Interviewer: Which residue stands out at this site?

Designer: A loop tyrosine of the target, a DUF1934 domain-containing protein from an Oscillospiraceae bacterium. Our binder is a nanobody, numbered sequentially along its chain. All structures and binding outcomes here are computed, with no experiment behind them.

Interviewer: The target sequence is MKDNAIISLKTLQNIEGESEVNEIELKTKGTFAQKNGKFYIIYEESELTGFEDTTTTIKVTDDMVSMTRSGKFNSRMVFKCGQKRLCSYETPYGVIPVAVNPTRLESKLSEDGGQVNIEYTLDIDNSEYLRNRLNLTVEKTVG

The starting nanobody is QVQLVESGGGLVQPGRSLRLSCAASGYTLSNAFMAWYRQAPGKQRELVASIPLGRYTKYADSVKGRFTISRDNGKNTVYLQMNSLKPEDTAVYYCNVNGKDYWGQGTQVTVSS

Co-folded model of the target and the binder:
């Protein structure tokens, strides 16, 4: 009874100043819920994203999105335009301090699903900047 | 299944260089976290270098400034450029993907006069 939606994520990543784009796609079953005017999207990560045995919870409000990973790999990224925030980014080879700087945040969610678009940069240990464009689509499967 | 094949090791004099390669099959490296480990006789396997996010690299203190990890996604290959080699670098070198407890045969590097 937990899964009620198809969650589709597409992330385009590139190192700032470079033309090579890395594309990561995940399409999986998950949970889409609305509580107290906020939307929640919950799904299991896979080897394709490099975060196996990890649950991702995305919380969407009017002006903010948070993405929390819990399990084998733990992190919390908060996206609110105009705010640069710190995150301890957990990887198989260690924890990396990153600063998250969202440049675009667009949410078109309703009780029936929809889309979220986030553009942001990661300042990785003050040495590298990684640009990310995340497209999230939620399609309810029943109801 | 994932297979990792390390190569490029050998016997070299101190101060020389070697370039190690790790070819992966059954797995696309562009989406993977990558690292090199080494194991000297009688010692535990230790992390030497990693690419934990994007092109960001991390190194053990003992190799900083001398070793460089890189990858070529077009060839599905990760490299370890080892400069200014020292006898202390003598070990079997292994590549690793996504922190998994899965290892190839490794490649022997011996630094001796």
């Amino acid at each position: 009874m937990k899964d009620n939606a198809i969650i589709s994520l597409k992330t385009l990543q590139n190192i700032e100043g470079e033309s090579e784009v890395n594309e990561i796609e995940l399409k999986t079953k998950g949970t889409f819920a609305q509580k107290n005017g906020k939307f929640y999207i919950i799904y299991e990560e896979s080897e394709l994203t490099g975060f196996e045995d990890t649950t991702t919870t995305i919380k969407v409000t009017d002006d903010m999105v948070s993405m929390t990973r819990s399990g084998k790999f733990n992190s919390r990224m908060v996206f609110k335009c105009g705010q640069k925030r710190l995150c301890s980014y957990e990887t198989p080879y260690g924890v990396i301090p990153v600063a998250v700087n969202p440049t675009r945040l667009e949410s078109k969610l309703s009780e029936d699903g929809g889309q979220v678009n986030i553009e942001y940069t990661l300042d990785i240990d003050n040495s590298e900047y990684l640009r990310n464009r995340l497209n999230l689509t939620v399609e309810k499967t029943v109801g | 299944q994932v297979q990792l094949v390390e190569s490029g090791g050998g016997l070299v004099q101190p101060g020389r260089s070697l370039r190690l390669s790790c070819a992966a099959s059954g797995y696309t490296l562009s989406n993977a976290f990558m690292a090199w480990y080494r194991q000297a006789p009688g010692k535990q396997r230790e992390l030497v270098a990693s690419i934990p996010l994007g092109r960001y690299t991390k190194y053990a203190d003992s190799v900083k400034g001398r070793f460089t990890i890189s990858r070529d996604n077009g060839k599905n290959t990760v490299y370890l450029q080892m400069n200014s080699l020292k006898p202390e670098d003598t070990a079997v070198y292994y590549c690793n993907v996504n922190g998994k407890d899965y290892w190839g045969q490794g490649t022997q590097v011996t630094v001796s006069s």

Where does that tyrosine sit?

Designer: The target's Y93 lies among the binder's F33, A35, Y37, L47, S50 and N96, hydrogen bonding with the CDR3 backbone from N96 to G99. CDR2 meets the target's strands around I96 and I124.

Interviewer: The first trial is S to T at position 30, in CDR1. What happens?

Designer: Predicted affinity holds steady. Either side chain only grazes the target's N22, so the extra methyl probably has little to grip.

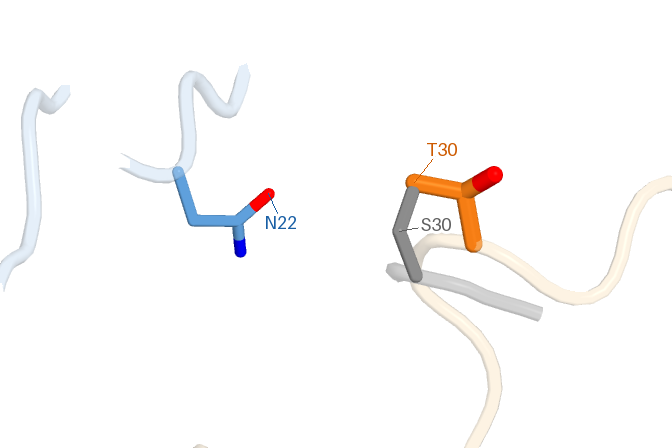
S to T at position 30 beside target N22, with the old side chain gray, the new one orange and the target blue. Throughout, dashed lines are the polar contacts of just the one model drawn; the text counts only contacts that most of the models share.

Interviewer: And F to K at position 33, with G to F at position 99?

Designer: Predicted affinity decreases sharply, and no reliable pose emerges. Originally, F33 rests against the target's G50, F51, T91, P92 and Y93, while G99 bonds to Y93 through its backbone. Replacing a ring with a charge could hurt, as could crowding CDR3, but this trial cannot separate them.

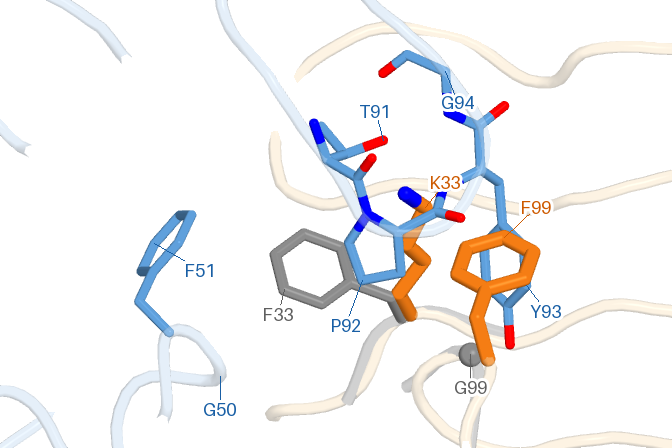
F to K at position 33 and G to F at position 99, overlaid on the earlier pose, with target G50, F51 and T91 through G94.

Interviewer: What about G to L at position 99, alone?

Designer: It is predicted to impair binding severely, again without a trustworthy pose. The backbone bond to the target's Y93 may depend on glycine's smallness or flexibility, which leucine and phenylalanine both lack.

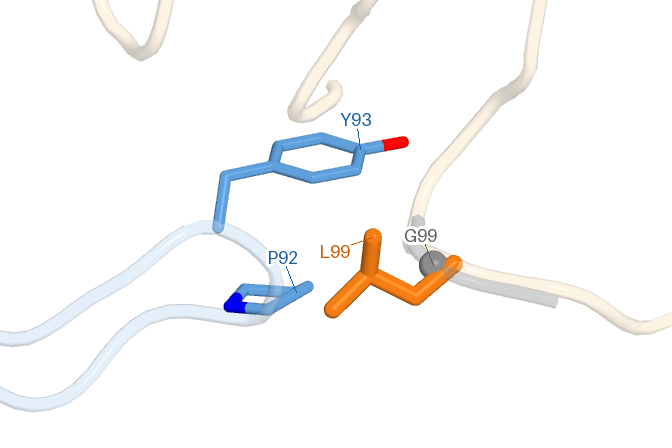
G to L at position 99, overlaid on the earlier pose, near target P92 and Y93.

Interviewer: N to S at position 31?

Designer: Predicted binding is essentially unchanged. Asparagine brushes the target's N22, E23, I24 and L48, and serine only L48. Such glancing contacts apparently contribute little.

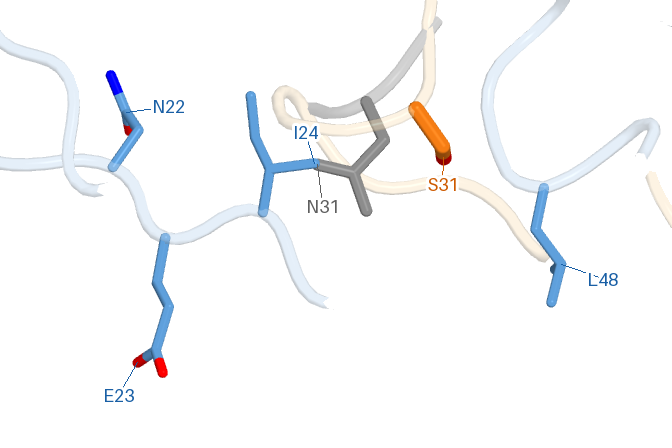
N to S at position 31, with target N22, E23, I24 and L48.

Interviewer: How does A to F at position 35 fare?

Designer: Predicted affinity decreases steeply, and the nanobody cannot be placed with confidence. Alanine sits directly against the target's Y93, so a phenyl ring probably takes space the tyrosine needs.

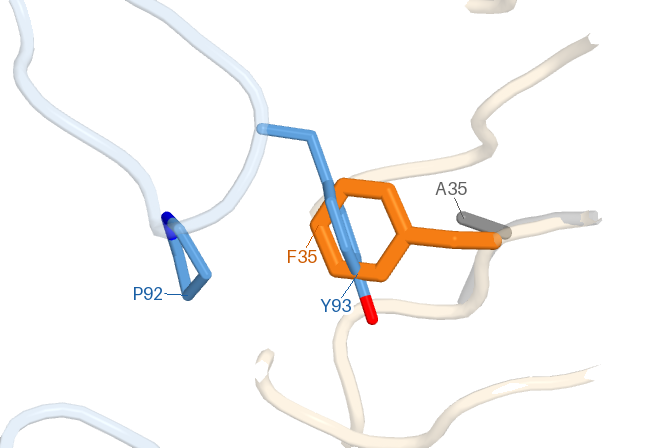
A to F at position 35, overlaid on the earlier pose, beside target P92 and Y93.

Interviewer: And S to R at position 30?

Designer: The prediction stays level. Like serine and threonine, arginine only skims the target's N22. The binder's N31 gains a hydrogen bond to N22, without evident benefit.

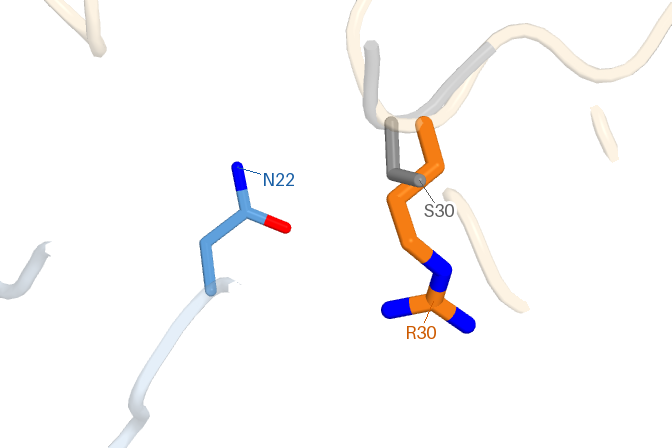
S to R at position 30, near target N22.

Interviewer: What does N to R at position 96 do?

Designer: It is predicted to impair binding heavily, leaving no dependable pose. Asparagine lies against the target's Y93 and hydrogen bonds to it through both side chain and backbone. Long, charged arginine likely fits that space poorly.

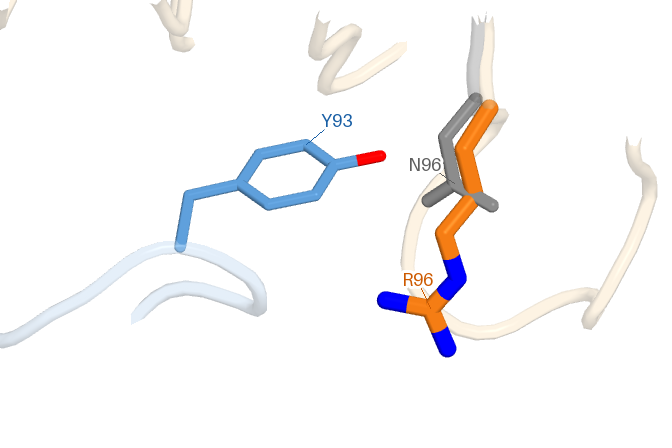
N to R at position 96, overlaid on the earlier pose, with target Y93.

Interviewer: In CDR2, what about Y to S at position 56?

Designer: Predicted affinity decreases. Serine keeps a hydrogen bond to the target's D125 but loses the ring's packing against I96, I124 and D125. That suggests the broad aromatic surface matters.

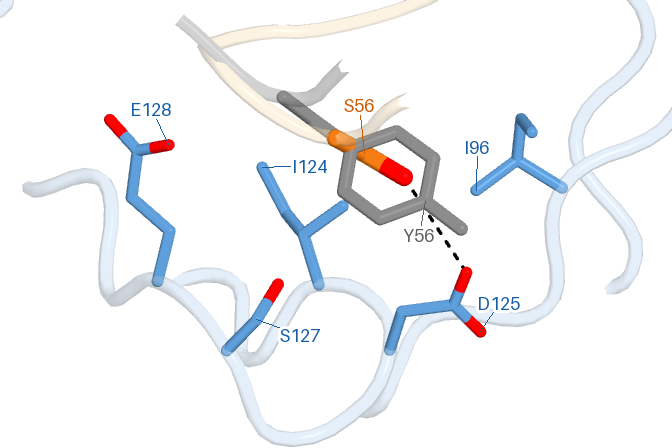
Y to S at position 56, with target I96, I124, D125, S127 and E128.

Interviewer: K to R at position 100, in CDR3?

Designer: Predicted affinity hardly moves. Lysine forms salt bridges with the target's E47 and E52 and lies along E47. Arginine retains just the E47 bridge, while the binder's L53 picks up target I96. Either positive side chain seems adequate.

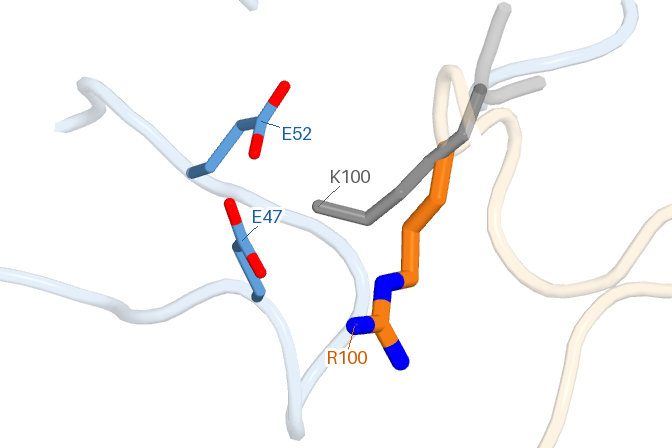
K to R at position 100, with target E47 and E52.

Interviewer: And V to F at position 97?

Designer: There is no clear predicted change. Valine's backbone bond to the target's Y93 fades to a faint contact with phenylalanine. The contacts don't explain why that is tolerated. The start remains the running best.

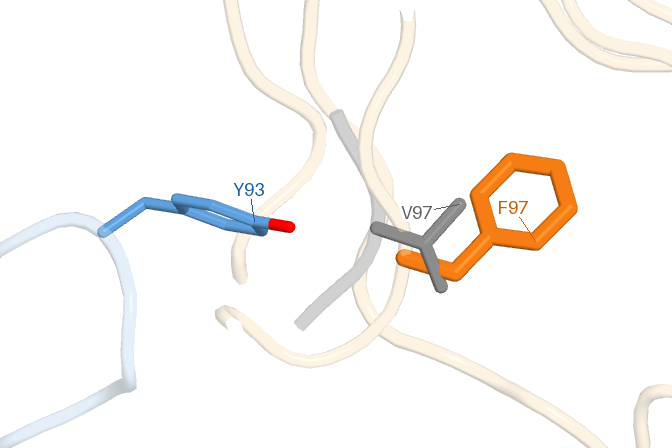
V to F at position 97, near target Y93.

Interviewer: What comes of R to I at position 55?

Designer: Predicted affinity increases, making this the running best. Arginine touches the target's I15 and forms a salt bridge with E18. Isoleucine gives up that bridge, but nestles against Q13, N14, I15 and N22 and bonds to Q13 through its backbone. A compact, branched side chain seems to suit these strands.

Elsewhere, the binder's F33 gains a backbone bond to target Y93, L53 trades target I124 for I96, and Y56 stops packing against target D125.

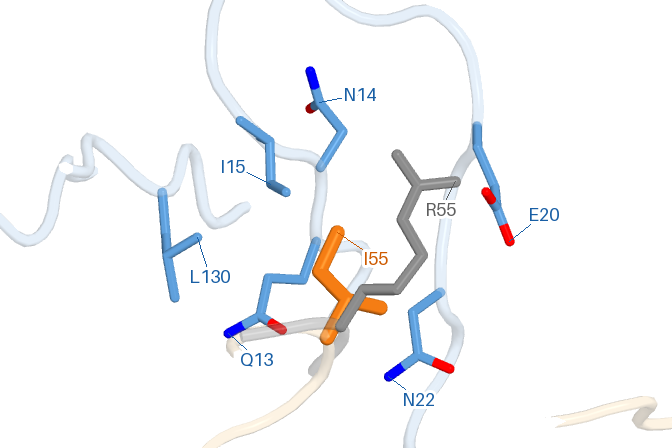
R to I at position 55, with the old binder overlaid on the new pose, among target Q13, N14, I15, E20, N22 and L130.

Interviewer: On that design, M to V at position 34 with L to M at position 53?

Designer: The pair is predicted to improve binding, and both mutations carry forward. Position 34 only grazes the target's Y93, before and after. Position 53 keeps target Y89 and I96 but loses L130, and the binder's K100 no longer packs against target E47. These contacts don't account for the gain, and neither mutation can be credited alone.

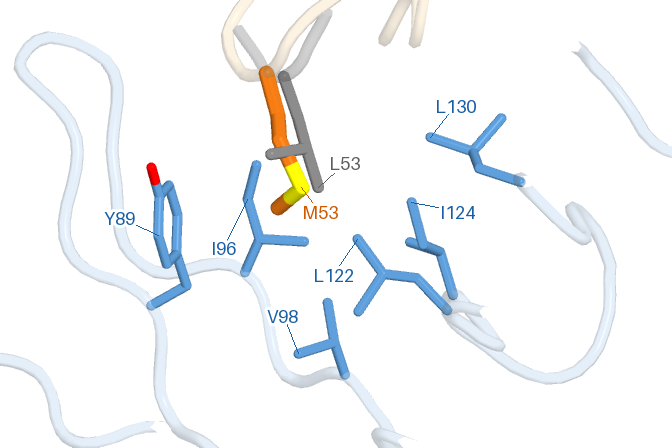
L to M at position 53, with target Y89, I96, V98, L122, I124 and L130.

Interviewer: N to T at position 96?

Designer: Against the running best, predicted affinity decreases. Threonine keeps the same kinds of contact with the target's Y93, and the binder's K100 regains its packing on target E47, so the cause is unclear. Since arginine also fares poorly, asparagine's particular shape may matter.

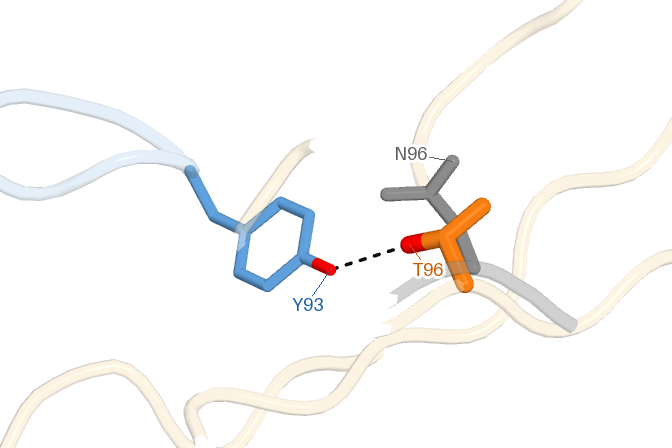
N to T at position 96, beside target Y93.

Interviewer: What about F to T at position 33?

Designer: A large decrease in predicted affinity follows. Threonine keeps the packing and backbone bond to the target's Y93 but loses G50, F51 and P92. It seems too small to span both target loops as the ring does.

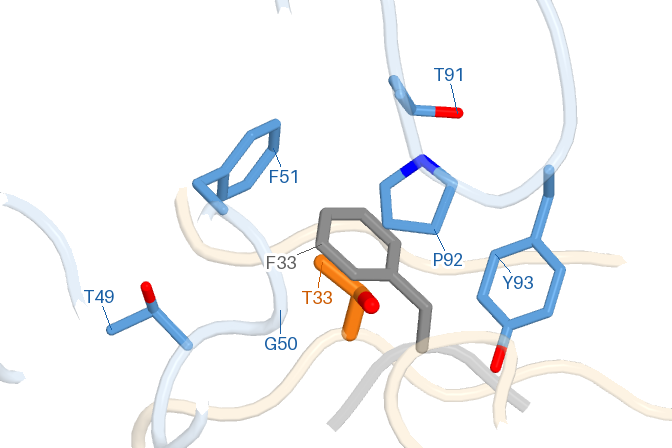
F to T at position 33, with target T49, G50, F51, T91, P92 and Y93.

Interviewer: And P to M at position 52?

Designer: This mutation is predicted to improve binding and joins the running best. Proline contacts the target's T91 and I96. Methionine keeps both and also reaches Y93, plausibly because it is longer and flexible. The binder's M53 loses target I96, while N31 gains hydrogen bonds to target N22 and the E23 backbone and settles against I24, which may help too.

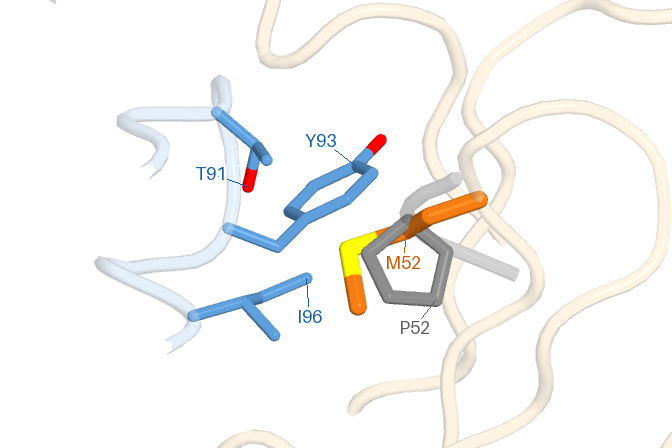
P to M at position 52, with target T91, Y93 and I96.

Interviewer: Which design comes out best overall?

Designer: The one combining V34, M52, M53 and I55. It has a confidently modelled interface and far higher predicted affinity than the start.

Its sequence is QVQLVESGGGLVQPGRSLRLSCAASGYTLSNAFVAWYRQAPGKQRELVASIMMGIYTKYADSVKGRFTISRDNGKNTVYLQMNSLKPEDTAVYYCNVNGKDYWGQGTQVTVSS

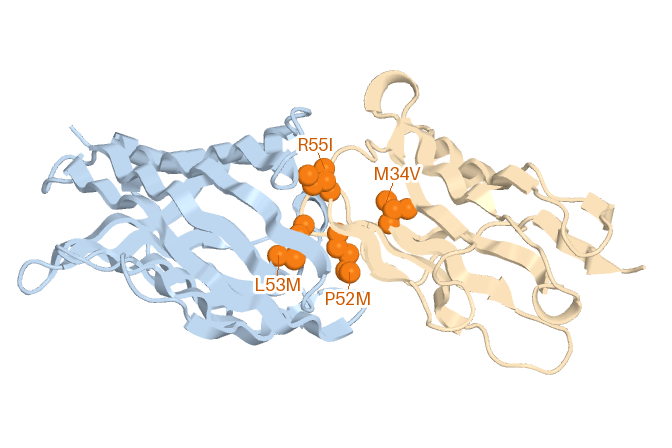
The final complex, with the target pale blue, the binder pale orange and the mutated side chains as orange spheres.

Interviewer: So what does this target want from a binder?

Designer: The predictions favor a close fit around its Y93: small A35, glycine at 99, asparagine at 96 and the F33 ring spanning the neighboring loops. Along its strands, they favor hydrophobic M52 and I55 in the binder, with aromatic Y56 covering target I96 and I124. Lysine or arginine at 100 pairs with target E47, while the substitutions tried at 30, 31 and 97 matter little. Avoid bulk at binder positions 35, 96 and 99, and avoid shrinking the rings at 33 and 56.